# Mutations in a minibinder against a DUF6378 domain-containing protein

A tryptophan, with leucines and a phenylalanine nearby, marks a largely helical site on the target, a DUF6378 domain-containing protein from Micrococcaceae. The binder is a helical minibinder of 91 residues. All structures and effects here come from computational prediction, and none is measured in the laboratory.

Target sequence: MSKFQKGDRVAYRLHDGQLTPNVGIAGEVSTGGSVHVRWPSGATGWYDPEELVHEVPTATTRKVRQRSTTLTTAEELINGDRAATYGDPAENFGRIADLWNAQFGHKLSAKFTATDVALALVHLKLSRLAVTPDHADSWVDGCGYLALGSELAT

Starting binder: HLTEEEFDEEMRGFILGMLLGAEVRDDMARENGSVDQEEFKERMKEAIEEYKEVLSEREIEAAEEAGAAFSKMLNSDMFEALKEEIEEKNS

Co-folded model of the target and the binder:
Amino acid sequence: MSKFQKGDRVAYRLHDGQLTPNVGIAGEVSTGGSVHVRWPSGATGWYDPEELVHEVPTATTRKVRQRSTTLTTAEELINGDRAATYGDPAENFGRIADLWNAQFGHKLSAKFTATDVALALVHLKLSRLAVTPDHADSWVDGCGYLALGSELAT
Amino acid sequence: HLTEEEFDEEMRGFILGMLLGAEVRDDMARENGSVDQEEFKERMKEAIEEYKEVLSEREIEAAEEAGAAFSKMLNSDMFEALKEEIEEKNS
């Protein structure tokens, strides 16, 4: 039996043991026991139960800024235990670049790289934001792809 | 044979299809632990729909085809075979 059920209000536990003030809404529980959560930013994801706690009402004012929530969510998507378990998001960027080179390389003066793929994904998210600036997932994903691209370039 | 514009459309679709395909596979792997190819195709159509207003019909078709080929290749661990097929077709 899961500690969480659909509709529960939850918070995320930071690596230093602090809880974020952002309150998410639990959804379905996967066969493996992961909990789907929707955050106030609009971001969603699957979390291990030990990463979550039930919301505890508090009288204190919230101090966590949206800029921090965006970056924290992006880090979890690219570095969380789920990424380590289900594969590195950047693993296929080199393969994509190779396929682009196979398809188009006879017309190019230089080859695509995995970094080019990461940057293309950033541009894709920016194009969505140009039309829908409050699309929270695109802000989060853009930060994530930049972080992945930064690492691939080093 | 394609006009220069039609070729550019297919190129953009091919590029977009693999980008969106990678995202869709990532989401499915996180949610389900695996990537069912028929479910991938349905979710790929949904992902492309978000860009429908800025894509031509040719770009949409190329993206769906490229994404499906990419996903099928990863499910079957046939990366080198797909790469060779593409290289031969364009040589």

In the starting design, binder helix 1 runs across target W100, F104, L121 and L124, while helices 3 and 4 cover the area around target I96, L99 and A102. Each mutant is compared with the reference, the best design up to that point.

## M11S

M11S seems to diminish predicted affinity sharply. Binder M11, in helix 1, lies against the ring of target F104, whereas the serine mutant cannot be placed reliably on the target. A short, polar side chain probably leaves this hydrophobic surface uncovered.

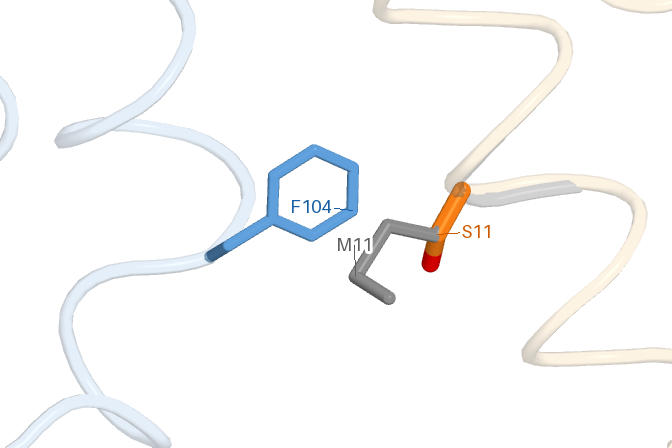
M11S overlaid on the reference pose near target F104, with the old side chain in gray, the new one in orange and target residues in blue. Throughout, dashed lines are the polar contacts of just the one model drawn; some don't hold up in repeat predictions, and the text doesn't count them.

## F14E

Once F14E is in the sequence, affinity is expected to be much lower. Binder F14, about a turn further along helix 1, rests against target W100, Q103 and F104. No dependable complex emerges with glutamate, which likely suffers both from losing the ring and from bringing a charge into a mostly nonpolar patch.

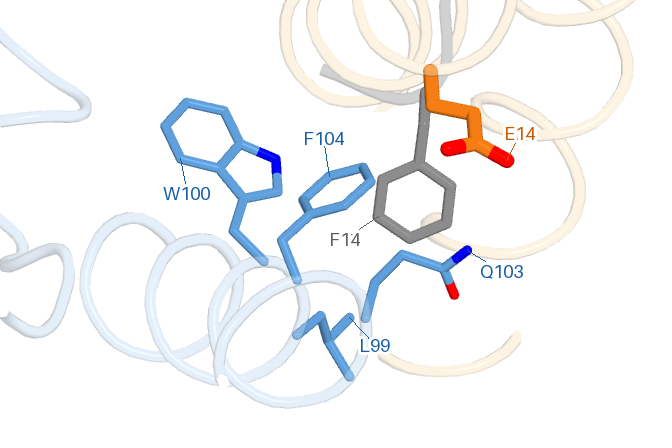
F14E overlaid on the reference pose, with target L99, W100, Q103 and F104.

## F7M

If F7M were made, predicted binding would be severely compromised. Binder F7, early in helix 1, touches target F104 and K107, and with methionine the binder's placement becomes uncertain. Since methionine is also hydrophobic, the flat, rigid shape of the ring may be what matters.

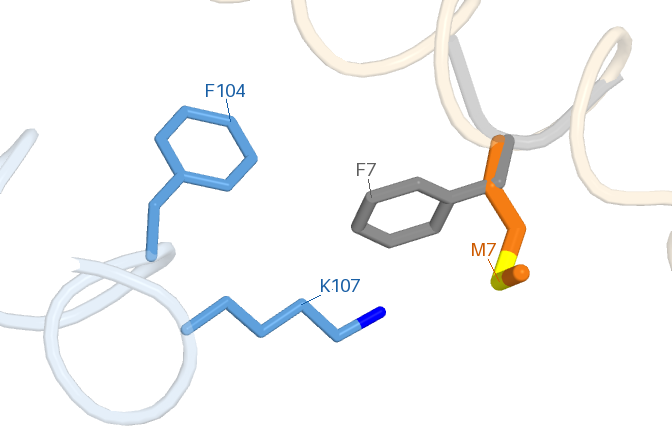
F7M overlaid on the reference pose, with target F104 and K107.

## A29E

For A29E, the model expects binding to fall. Binder A29, late in helix 1, only grazes Y86 in a target loop, and glutamate does the same. The contacts do not explain the loss, and the starting design remains the reference.

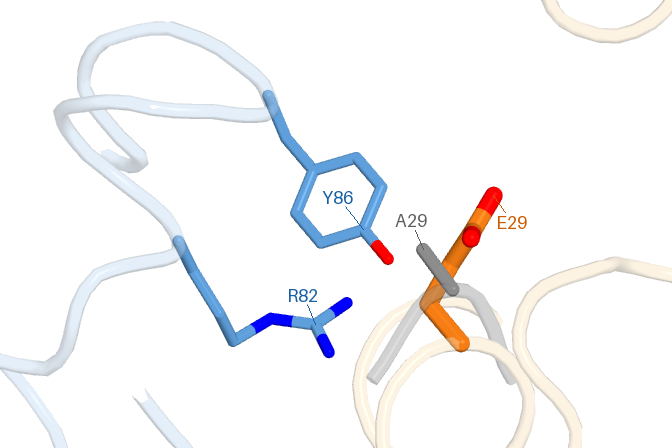
A29E, with target R82 and Y86.

## E10K

The E10K variant is predicted to be a much stronger binder than the reference. Binder E10, in helix 1, has no consistent partner on the target, but lysine lies against target F104. Its long aliphatic stem may extend the cover that binder F7, M11 and F14 give this ring, and removing the negative charge may also help.

Contacts shift further along the helix as well. Binder M18 gains target W100, and binder A22 gains target L121. Binder E23 trades its packing on target L121 for L124, loses a hydrogen bond to target Y145, and is no longer close to the like charge of target D141. The benefit may therefore come partly from a reseated helix. E10K is carried forward.

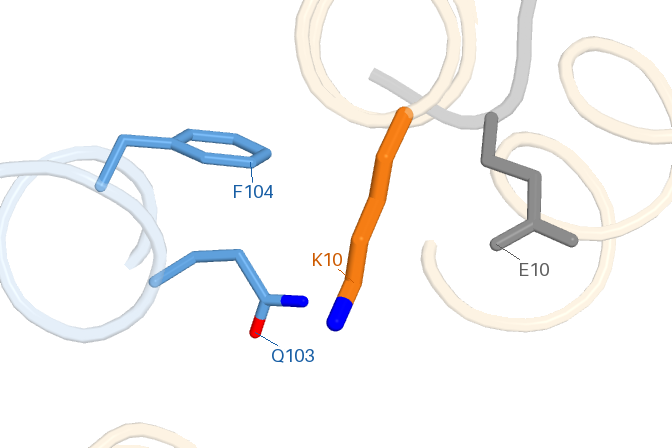
E10K, with target Q103 and F104.

## N90H

Scoring N90H suggests poorer predicted binding. Binder N90, at the end of helix 4, touches target Q103 and H106, and its backbone forms a hydrogen bond with H106. Histidine keeps the packing but bonds to the backbone of target Q103 instead.

Elsewhere, binder D26 gains a salt bridge to target R82, and binder R30 reaches target L77. The larger ring may fit this edge less well, although the contacts offer no clear cause. The reference keeps asparagine.

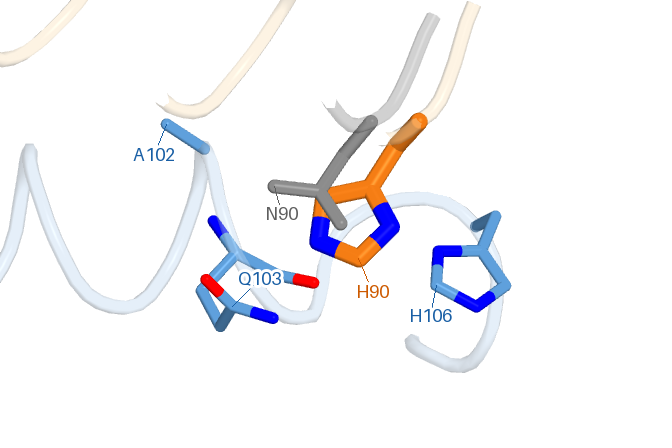
N90H, with target A102, Q103 and H106.

## F70H

F70H seems to leave predicted affinity intact. Binder F70, in helix 3, sits against target I96, which histidine only brushes, while binder S76 gains a hydrogen bond to target R95. Close packing between position 70 and I96 appears dispensable here, or the new bond offsets its loss. The mutation is not adopted.

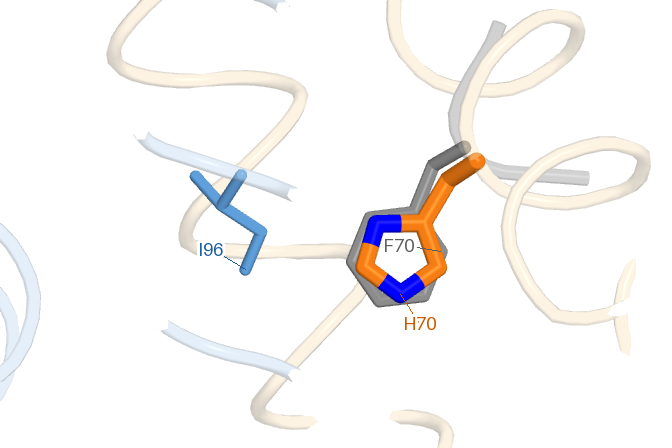
F70H, with target I96.

## F70I

Once F70I is in the sequence, affinity is expected to be lower. Isoleucine preserves the contact with target I96, and binder R30 shifts its packing from target D137 to L77. Because the more polar histidine is tolerated, hydrophobicity alone cannot explain the result. Position 70 may suit a flat ring better than a β-branched side chain, and phenylalanine stays.

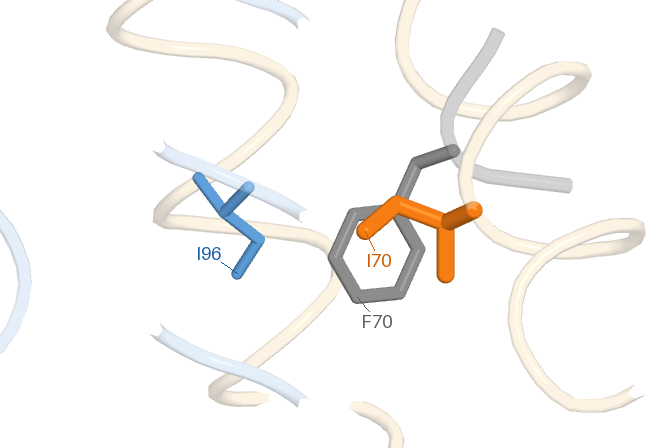
F70I, with target I96.

## F14Y

If F14Y were made, predicted binding would be improved. Tyrosine retains the phenylalanine's contacts with target W100, Q103 and F104. Binder K10 gains a hydrogen bond to target Q103 and binder N90 gains one to the backbone of target A102, while binder M18 loses touch with target I96.

The hydroxyl shows no hydrogen bond of its own to the target, so its benefit may be indirect. Together with F14E, this suggests that position 14 needs an aromatic ring and can accept a neutral polar tip. F14Y joins E10K in the reference.

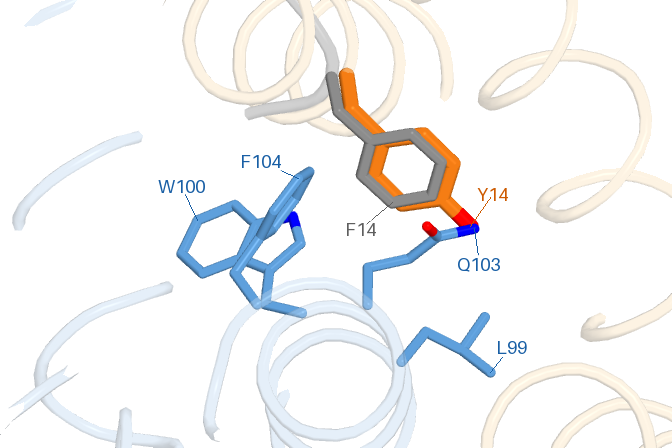
F14Y, with target L99, W100, Q103 and F104.

## A29L

For A29L, the model expects binding to hold. Binder A29 has no lasting target contact in the current reference, whereas leucine lies against target Y86 and its backbone forms a hydrogen bond with target R82. Binder M18 regains target I96, but binder R25 loses Y86, so leucine may simply replace an existing contact. Position 29 thus tolerates bulk, which hints that the earlier glutamate is penalized for its charge. Alanine is retained.

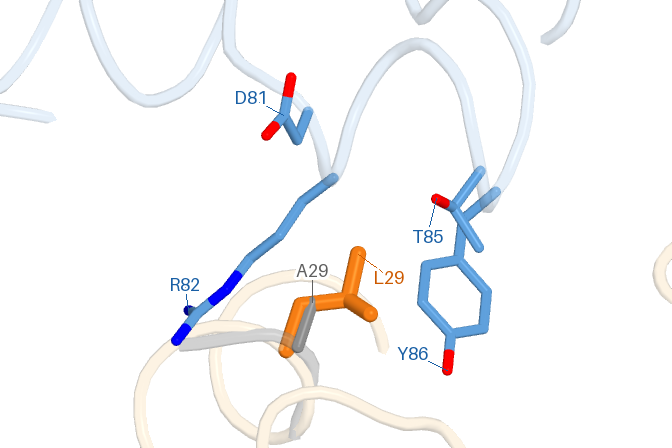
A29L, with target D81, R82, T85 and Y86.

## R30K

The R30K variant is predicted to be a far weaker binder than the reference. Binder R30, late in helix 1, lies against target D137 and forms salt bridges with target D137 and D141, despite the nearby positive charge of target R82. Lysine keeps the charge, yet the mutant has no well-defined position on the target. Arginine's longer reach and broad guanidinium group are probably needed to engage both carboxylates.

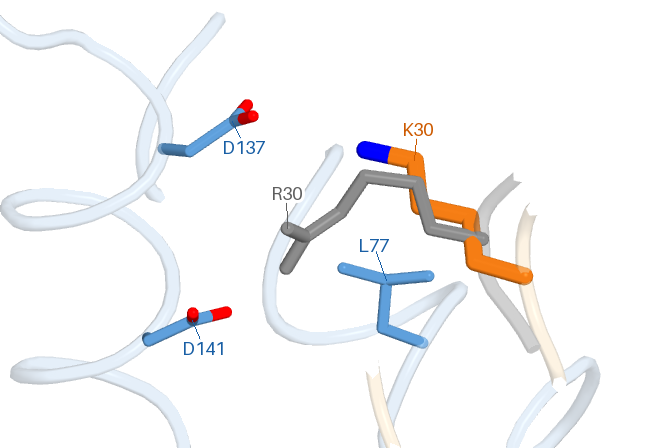
R30K overlaid on the reference pose, with target L77, D137 and D141.

## L19F

Scoring L19F suggests much poorer predicted binding. Binder L19, in the middle of helix 1, fits among target W100, A120 and L121. With phenylalanine, no trustworthy binding arrangement is found. The pocket likely has room for leucine but not for a larger, rigid ring.

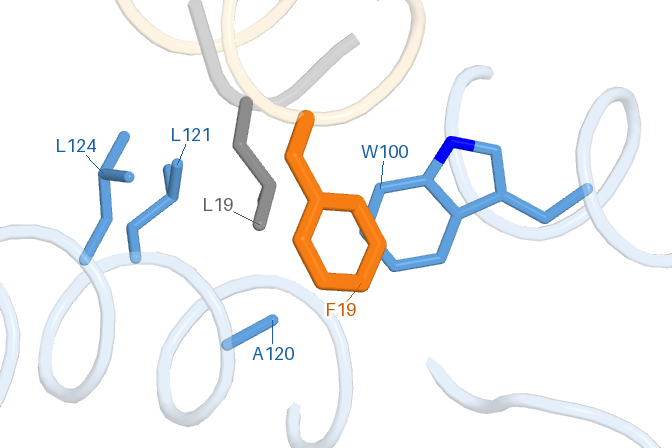
L19F, with target W100, A120, L121 and L124.

## K10R

K10R seems to leave predicted affinity intact. Like lysine, arginine at binder position 10 forms a hydrogen bond with target Q103 and lies against target F104. Both offer a long stem and a positively charged donor at the tip, which may explain why either serves where glutamate makes no stable contact. Lysine stays in the reference.

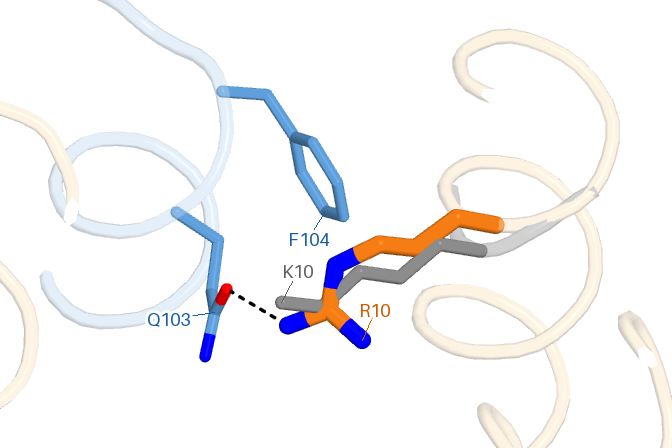
K10R, with target Q103 and F104.

## L82E

Once L82E is in the sequence, affinity is expected to be essentially unchanged. Binder L82, in helix 4, touches target L99, and glutamate gives up that contact. Elsewhere, binder M18 regains target I96, binder S76 bonds to target R95, and binder N90 stops packing against target Q103. Other binder residues also cover L99, which may make this leucine redundant. The mutation is not carried forward.

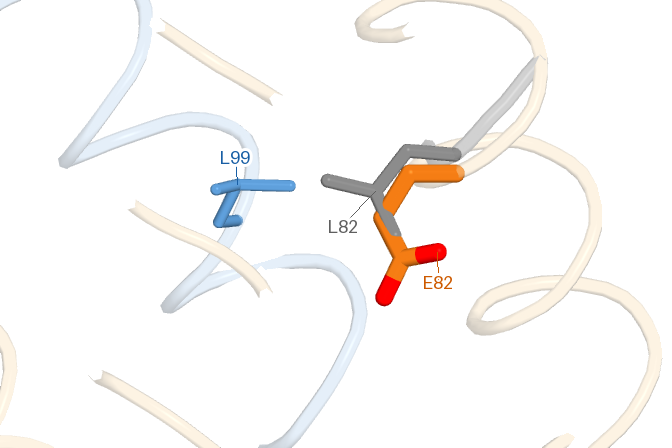
Binder mutation L82E, with target L99.

## I86Y

If I86Y were made, predicted binding would probably be unaffected. Binder I86, in helix 4, rests on target A102 and Q103. Tyrosine keeps these contacts, reaches target L99 and forms a hydrogen bond with Q103. Binder M18 also regains target I96, binder S76 bonds to target R95, and binder N90 bonds to the backbone of target Q103. The added contacts bring no net gain, for reasons the structure does not reveal, and isoleucine is kept.

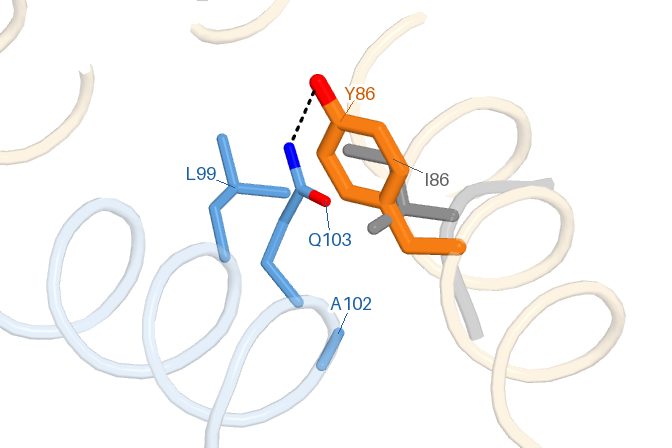
Binder mutation I86Y, with target L99, A102 and Q103.

## The final design

The best design combines E10K and F14Y. It is predicted to bind far more strongly than the starting design, and its interface is modelled with confidence.

Final binder: HLTEEEFDEKMRGYILGMLLGAEVRDDMARENGSVDQEEFKERMKEAIEEYKEVLSEREIEAAEEAGAAFSKMLNSDMFEALKEEIEEKNS

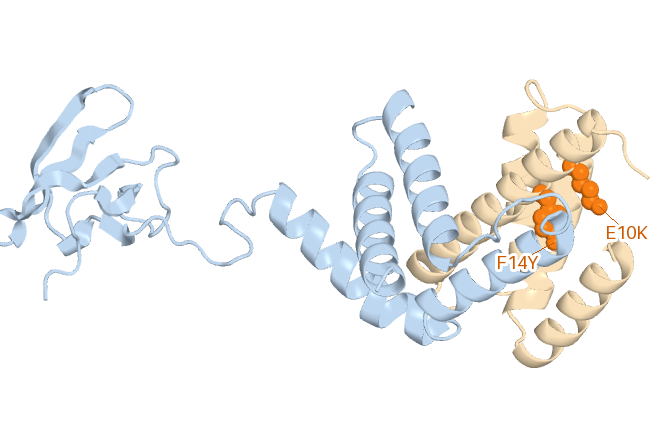
The whole final complex, with the target in pale blue, the binder in pale orange and the side chains that differ from the start as orange spheres.

## What the target wants from a binder

The predictions favor an interface carried by binder helix 1. Around target W100, Q103 and F104, they favor phenylalanine at binder position 7, a long nonpolar side chain such as methionine at 11, and an aromatic ring at 14, preferably tyrosine. Lysine or arginine suits position 10. Further along, they favor leucine at 19 for the pocket formed by target W100, A120 and L121, and arginine at 30 for target D137 and D141.

Helices 3 and 4 appear more forgiving. Binder position 70 accepts phenylalanine or histidine, 82 accepts leucine or glutamate, and 86 accepts isoleucine or tyrosine. Extra contacts there, or at position 29, do not by themselves raise predicted affinity.

The predictions argue against glutamate at binder positions 10, 14 and 29, serine at 11, isoleucine at 70 and histidine at 90. They also warn against seemingly conservative swaps in helix 1: F7M, L19F and R30K preserve hydrophobicity or charge, yet each causes a large predicted loss, which suggests that these sites depend on side-chain shape as well.